User: Which surface of Devosia dihydroorotate dehydrogenase does this 78-residue minibinder cover?

Target: MATPEFIYKVASREIYEASLAAGHFVGQPIDLKDGYIHFSSAPQLGETIRLYFAGLSDQVLFQVPTAPLGETLRWEASRGGDLFPHLFATLPMAAVSNMARLDVPADGVATLPDWVK

Starting binder: SMEDAMREFLIKTLITLVRAIEKILKEYPGKLPKAVKVLLTVIMVPLMIQVMELAIRLRRRRAARGEPEPPEKSTRQQ

This is the structural model for those sequences.
């Protein structure tokens, strides 16, 4: 059982830029409510985008390596009973290893950058 | 505990404000006055960081006490 090398998050450009200015990811409302930062693995990302980001323009997709997160990253049963990566720590924006702007079509099927593995 | 309830109320109130601001930002792309954007950065961003830290602390405390996960979590995942 191998831990994925990277995890992924979609946030509005405004939230992403505010997070850069603050030095730490400020969180989406769901992260604040649940008390951990929600992420997706690469295979999970498409469905997350389709379910929650369909028709939303001006988003940012960003990548975070899993190894430096250590024990603060937990893989917990969530949507459909599958294990999803949840980060029980604040995220310094210096940890972001890649980012891209993302506009999600109305049908929720986004074109993802080549670095989403 | 009464302290946990006060924290939860504060967190919910701030989440409501964040959602309202995000909705405004999404509905007015590129047309927001500069003063509104500055206000959001100067006042709300440090508060959002503090709220995230509080939310994580509350979650850890509930887990340490063996409290069950909220039902909404099991059906919701971004």
């Amino acid at each position: 059982m191998a831990t994925p090398e990277f995890i992924y998050k979609v946030a509005s450009r405004e939230i992403y830029e505010a997070s850069l200015a603050a030095g730490h990811f400020v969180g989406q409302p769901i992260d604040l409510k649940d008390g951990y930062i929600h992420f997706s693995s690469a295979p999970q990302l498409g469905e997350t985008i389709r379910l929650y980001f369909a028709g939303l323009s001006d988003q940012v997709l960003f990548q975070v390596p899993t190894a430096p997160l250590g024990e603060t990253l937990r893989w917990e049963a969530s949507r459909g009973g599958d294990l999803f990566p949840h980060l029980f720590a604040t995220l310094p924006m210096a940890a972001v290893s890649n980012m891209a702007r993302l506009d999600v079509p109305a049908d929720g099927v986004a074109t993802l950058p080549d670095w989403v593995k | 505990s009464m302290e946990d309830a006060m924290r939860e109320f504060l967190i919910k109130t701030l989440i409501t404000l964040v959602r309202a601001i995000e909705k405004i930002l999404k509905e007015y792309p590129g047309k927001l006055p500069k003063a509104v954007k500055v206000l959001l950065t100067v006042i709300m961003v440090p508060l959002m960081i503090q709220v995230m830290e509080l939310a994580i602390r509350l979650r850890r405390r509930r887990a340490a006490r063996g409290e069950p996960e909220p039902p909404e979590k099991s059906t919701r995942q971004q």

Expert: Its two helices lie across a largely nonpolar patch that includes target V26, P29 and L32, while its tail reaches toward target Y52 and E76. The structures here are computed, as are the binding verdicts drawn from them, and nothing is measured. Each candidate is compared with the template, the best design so far.

User: Can the E72P candidate out-bind the starting design?

Expert: Yes, by a large predicted margin, and it becomes the template. Binder E72 forms a salt bridge with target K33, whereas the proline rests against target E76. The pose shifts, bringing binder V18 to target L32 and binder K37 and T41 to target E14, while some other contacts lapse. Proline may stiffen the tail in a way that favors this placement.

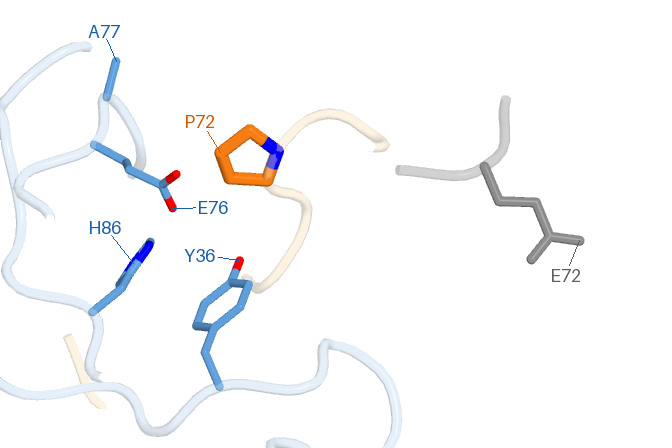
E72P is shown near target Y36, E76, A77 and H86, with the old binder laid onto the new pose, the old side chain gray, the new orange and target residues blue. Only one of the repeated predictions is pictured each time, with dashes for its possible hydrogen bonds; the text goes by what most predictions agree on, which may be fewer bonds.

User: Is K37Y/M48N tolerated without loss of affinity?

Expert: No, predicted affinity drops sharply. In the template, binder K37 pairs with target E14, and binder M48 nestles among target V26, Q28, P29 and L32. The candidate cannot be placed reliably, so its contacts are unknown. Losing either the charge or the nonpolar packing could be responsible.

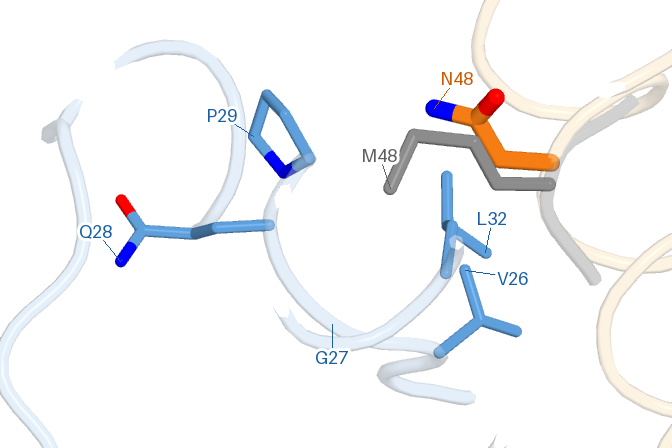
M48N is shown with target V26, Q28, P29 and L32.

User: Is the effect of R19D/K37R on affinity positive, negative, or null?

Expert: Positive in the prediction, and both substitutions enter the template. Binder R19 sits near the like charge of target K33, and aspartate turns that into a salt bridge. Binder R37 keeps the bridge to target E14 and adds packing against it. Relieving repulsion is a plausible cause, though neither substitution is tested alone.

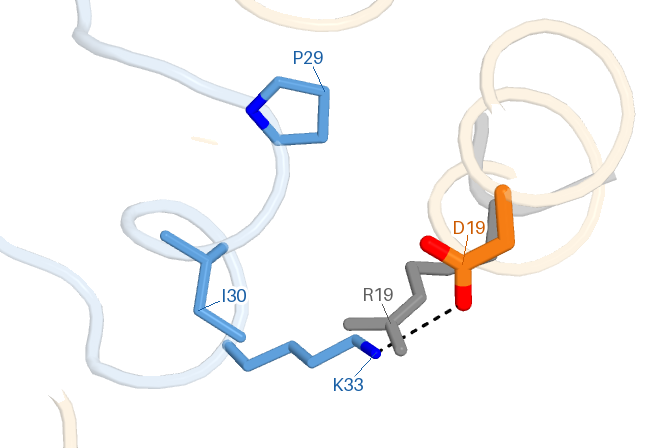
R19D is shown with target P29, I30 and K33.

User: Can V42A out-bind this template?

Expert: No, it is predicted to tie, so the template stays. Binder V42, on the second helix, only grazes target A18, and alanine makes no lasting contact. There seems little to lose here.

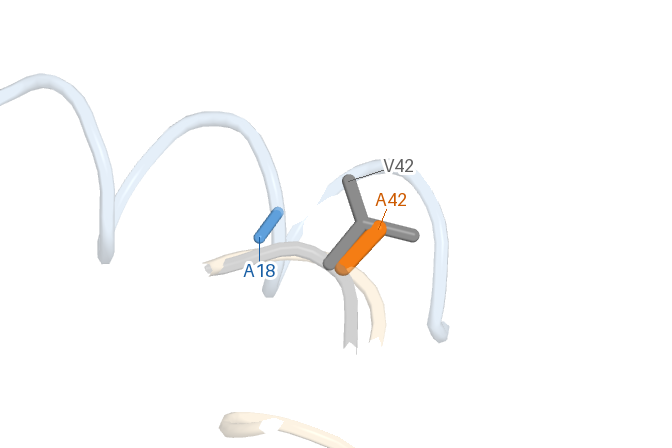
V42A is shown with target A18.

User: Does affinity survive M52W?

Expert: No, the computed loss is large. Binder M52 fits against target V26, L32, G35, Y36 and T90. Tryptophan keeps most of these neighbors and hydrogen-bonds to the target V26 backbone, but binder T41 and M44 lose target I15, and M44 also loses target P29. The bulky ring may pry the second helix away farther along.

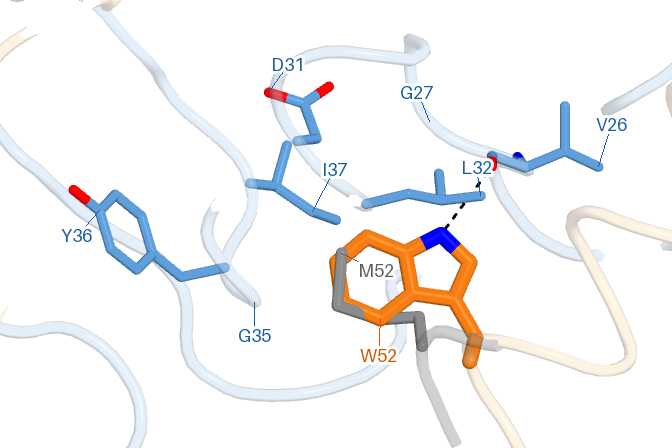
M52W is shown with target V26, D31, L32, G35, Y36 and I37.

User: Which way does V45I/M52I move affinity?

Expert: Steeply down, according to the prediction. In the template, binder V45 touches target I15 and A18, and binder M52 lies on the loop around target L32. No dependable arrangement emerges with the isoleucines. Added bulk at 45 or branching at 52 might spoil the fit, but the two cannot be separated.

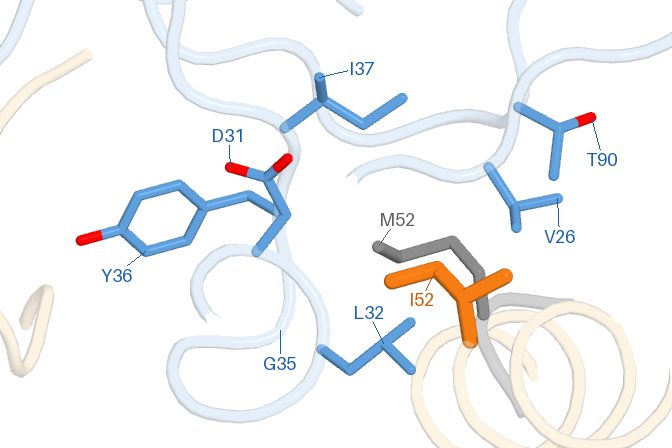
M52I is shown with target V26, L32, G35, Y36 and T90.

User: Can I56W/P72Y bind more tightly than the template?

Expert: No, it is predicted to fall short. Binder W56 keeps isoleucine's contacts with target F88 and A89, adding target T90 and a hydrogen bond to the target G35 backbone. Binder Y72 lies against target Y36 instead of E76, and the tail's tip loses contacts. Giving up proline's rigidity could matter, as could the larger residue at 56.

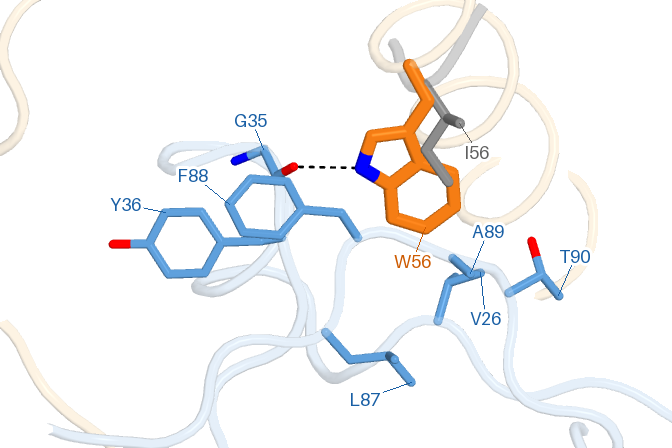
I56W is shown with target G35, F88, A89 and T90.

User: Is R37V/R76P tolerated?

Expert: No, modelled affinity is lost. Binder V37 still touches target E14 but cannot form a salt bridge. Binder P76 gives up arginine's bridge to target D34, keeps target I30 and gains target Y52. The missing charge pairs may explain the decline, though the tail also rearranges.

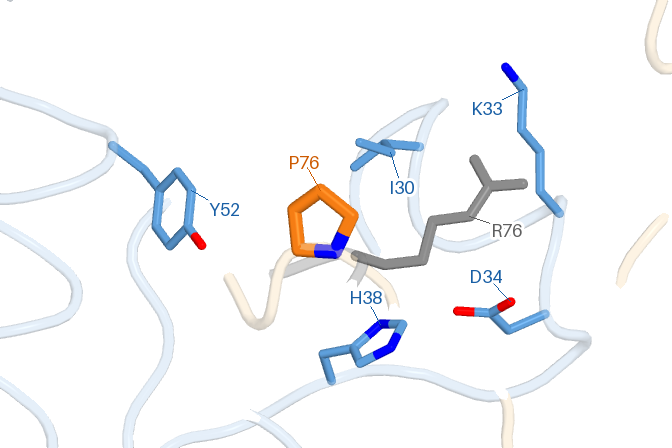
R76P is shown with target I30, D34 and Y52.

User: Is the effect of V51G positive, negative, or null?

Expert: Positive for predicted affinity, and G51 joins the template. Valine presses against target L32, which glycine only brushes. Binder M52 gains target D31, while binder M48 loses target V26. Glycine usually destabilizes a helix, so the gain is not readily explained, but removing the side chain may let its neighbors settle better.

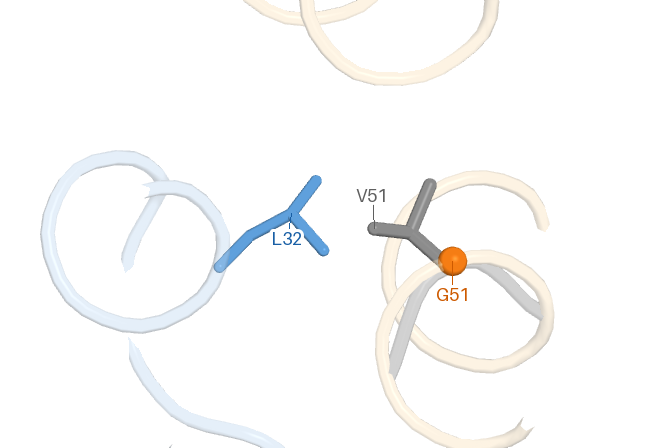
V51G is shown with target L32.

User: Can Q77Y out-bind the new template?

Expert: No, the prediction is a tie. Binder Q77 touches target Y52, and tyrosine also reaches target I30, H38 and F53. The broader contact brings no clear benefit, so glutamine stays.

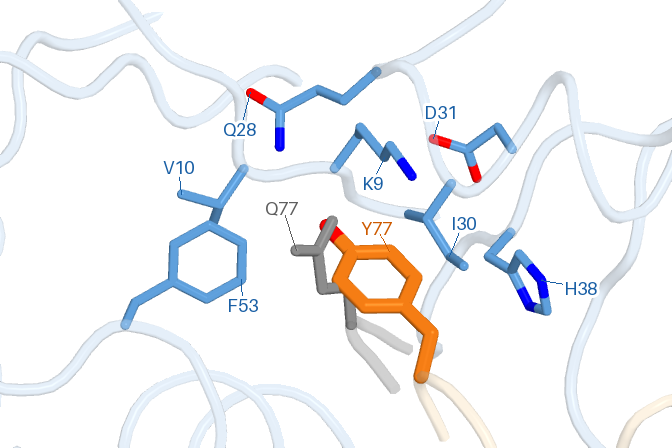
Q77Y is shown with target I30, H38 and F53.

User: Can the binder take R59E/R76H without losing affinity?

Expert: No, expected affinity falls a long way. Binder E59 removes a like-charge approach to target R74, keeps target F88 and adds target G35. Binder H76 touches target I30 and Y52, as arginine now does. These local changes do not explain the loss, which may instead reflect binder T41 and M44 coming away from target I15.

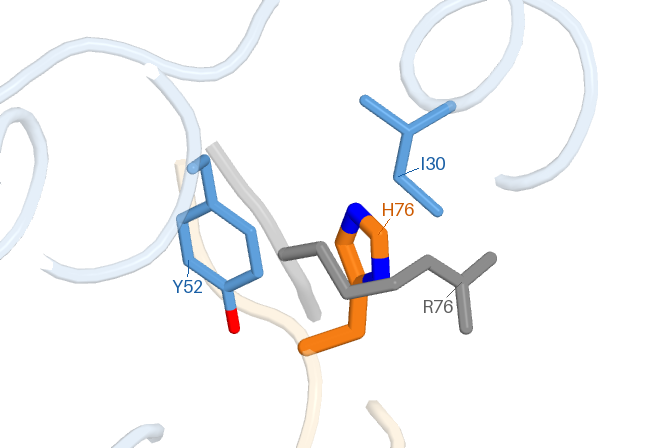
R76H is shown with target I30 and Y52.

User: What is the effect of E22D/R76I on affinity?

Expert: Null, as computed, and neither is kept. On the first helix, the shorter acid at 22 still meets target P29. In the tail, isoleucine retains target Y52 and lets go of target I30, at no evident net cost.

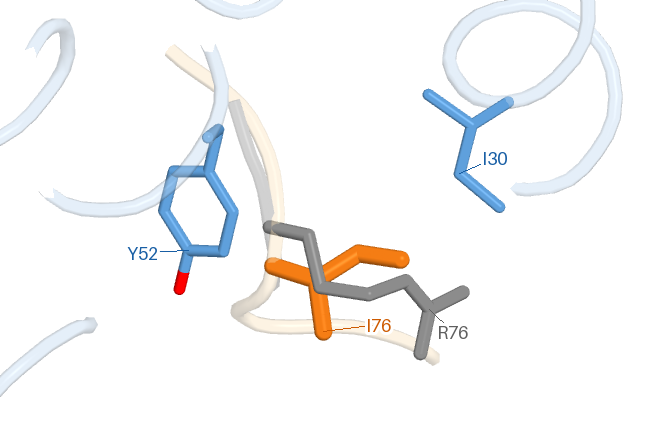
R76I is shown with target I30 and Y52.

User: Can V45Y out-bind the template?

Expert: No, predicted binding is about level, and valine stays. Tyrosine keeps target I15 and A18, extends to target A22, and hydrogen-bonds to target S19 and the backbone of H24 and V26. Meanwhile binder M48 loses target L32 and binder I49 loses target H24, which may cancel the gains.

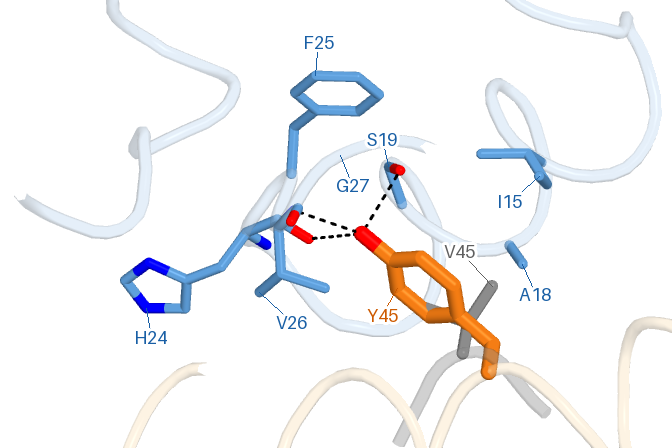
V45Y is shown with target I15, A18, S19, H24 and V26.

User: Is R76E tolerated without loss of affinity?

Expert: Yes, with predicted affinity unchanged, so the template stands. Where arginine lies against target I30 and Y52, glutamate hydrogen-bonds to target H38, S78 and H86. That even a charge reversal is accepted suggests the tail has several comparable ways to sit.

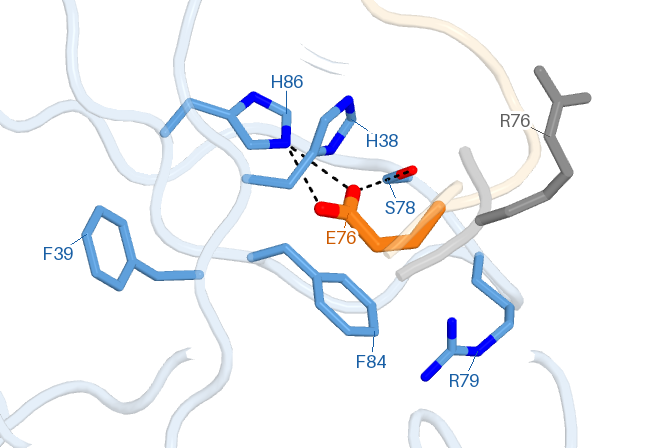
R76E is shown with target H38, S78, R79 and H86, the old binder laid onto the new pose.

User: Is T41Y positive, negative, or null for affinity?

Expert: Null in the prediction, and it is not carried forward. Threonine and tyrosine both contact target E14 and I15. Binder M48 regains target V26 while binder V45 loses target I15, apparently an even trade.

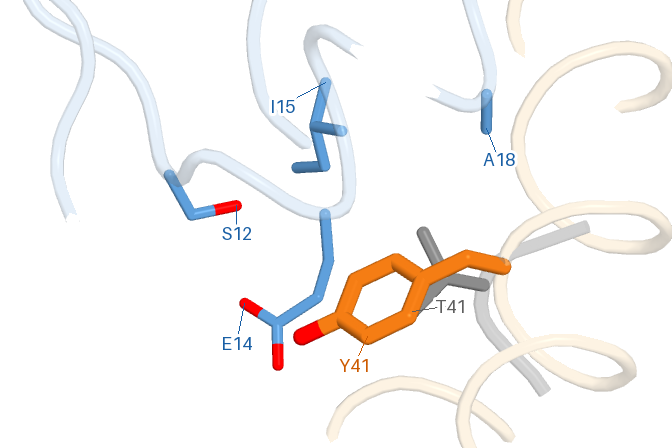
T41Y is shown with target S12, E14, I15 and A18.

User: Can L17P/R76G beat the template?

Expert: No, its modelled binding falls far short. Binder position 17 has no persistent target contact with either residue, and G76 replaces packing against target I30 and Y52 with a backbone hydrogen bond to Y52. Binder T41, V45 and I49 all lose contacts. Proline may disrupt the first helix and unsettle the second, though a looser tail could contribute.

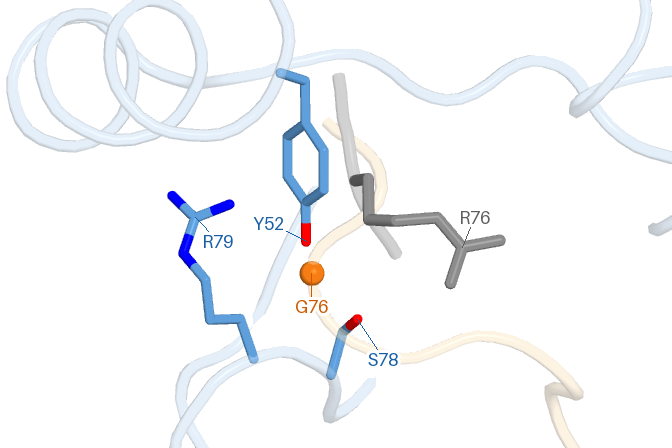
R76G is shown with target Y52, S78 and R79, the old binder laid onto the new pose.

User: Does affinity hold with R60Y?

Expert: Yes, it is computed to stay about the same. Binder R60 just skims target F88, while tyrosine hydrogen-bonds to that residue's backbone. Such a bond may merely replace one with water, and the template keeps arginine.

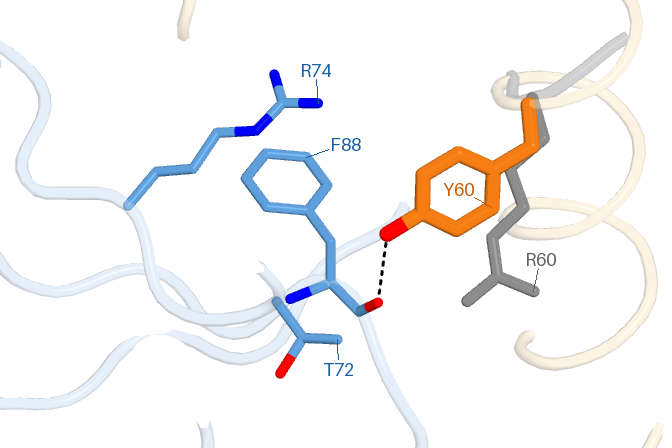
R60Y is shown with target T72, R74 and F88.

User: What effect does V18R have on affinity?

Expert: A strongly negative one, as predicted. Binder V18 sits against target P29 and L32, and with arginine there is no trustworthy placement of the binder. A long, charged side chain probably suits this nonpolar spot poorly.

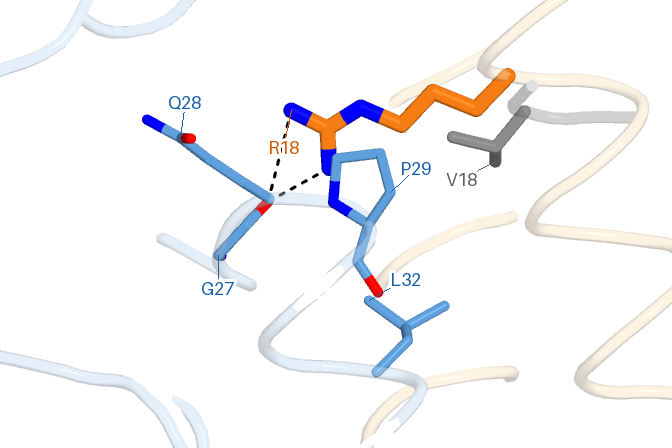
V18R is shown with target G27, Q28, P29 and L32.

User: Can V45A/I49M out-bind the template?

Expert: No, it is expected to bind much more weakly. Binder A45 loses target I15 and scarcely reaches target A18. Binder M49 keeps target V26 but exchanges target H24 for A22, and binder M48 loses target L32. Thinner packing along the helix is a plausible cause, with neither substitution isolated.

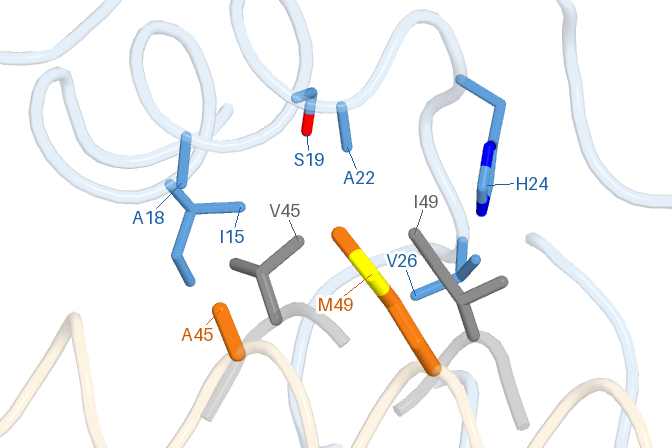
V45A/I49M is shown with target I15, A18, A22, H24 and V26.

User: Which design ranks best overall?

Expert: The one carrying R19D/K37R/V51G/E72P. It is predicted to bind far better than the start, and its interface is modelled with confidence.

Its sequence: SMEDAMREFLIKTLITLVDAIEKILKEYPGKLPKAVRVLLTVIMVPLMIQGMELAIRLRRRRAARGEPEPPPKSTRQQ

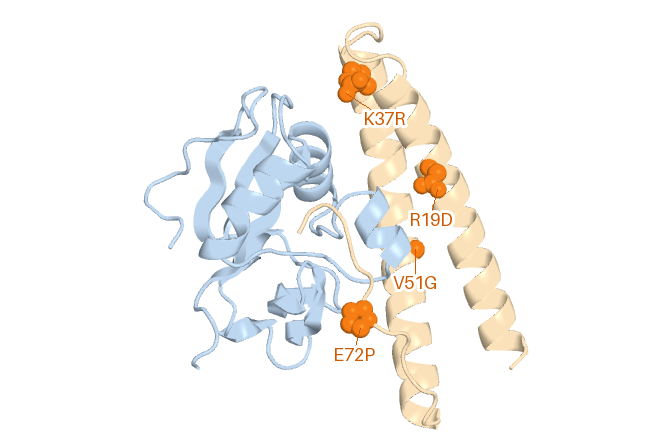
The whole final complex is shown with the target pale blue, the binder pale orange and the side chains that differ from the start as orange spheres.

User: What does this target want from a binder?

Expert: The predictions favor a nonpolar core of moderately sized side chains. Binder V18, M48 and M52 cover the target loop around P29 and L32, binder M44 and V45 meet target I15, binder I49 meets target V26, and binder I56 meets target F88 and A89. Beside this core, glycine does better than valine at binder position 51, and in the tail proline does better than glutamate at 72. Complementary charges at the rim are favored as a pair, with binder D19 facing target K33 and binder R37 facing target E14.

They argue against arginine at binder position 18 and tryptophan at 52. Less certainly, because these come from paired substitutions, they discourage a polar residue at 48, alanine at 45, an uncharged residue at 37 and proline within the first helix. Binder positions 41, 42, 60, 76 and 77 accept the single substitutions tried, and 45 accepts tyrosine, but extra contacts there bring no predicted gain in affinity.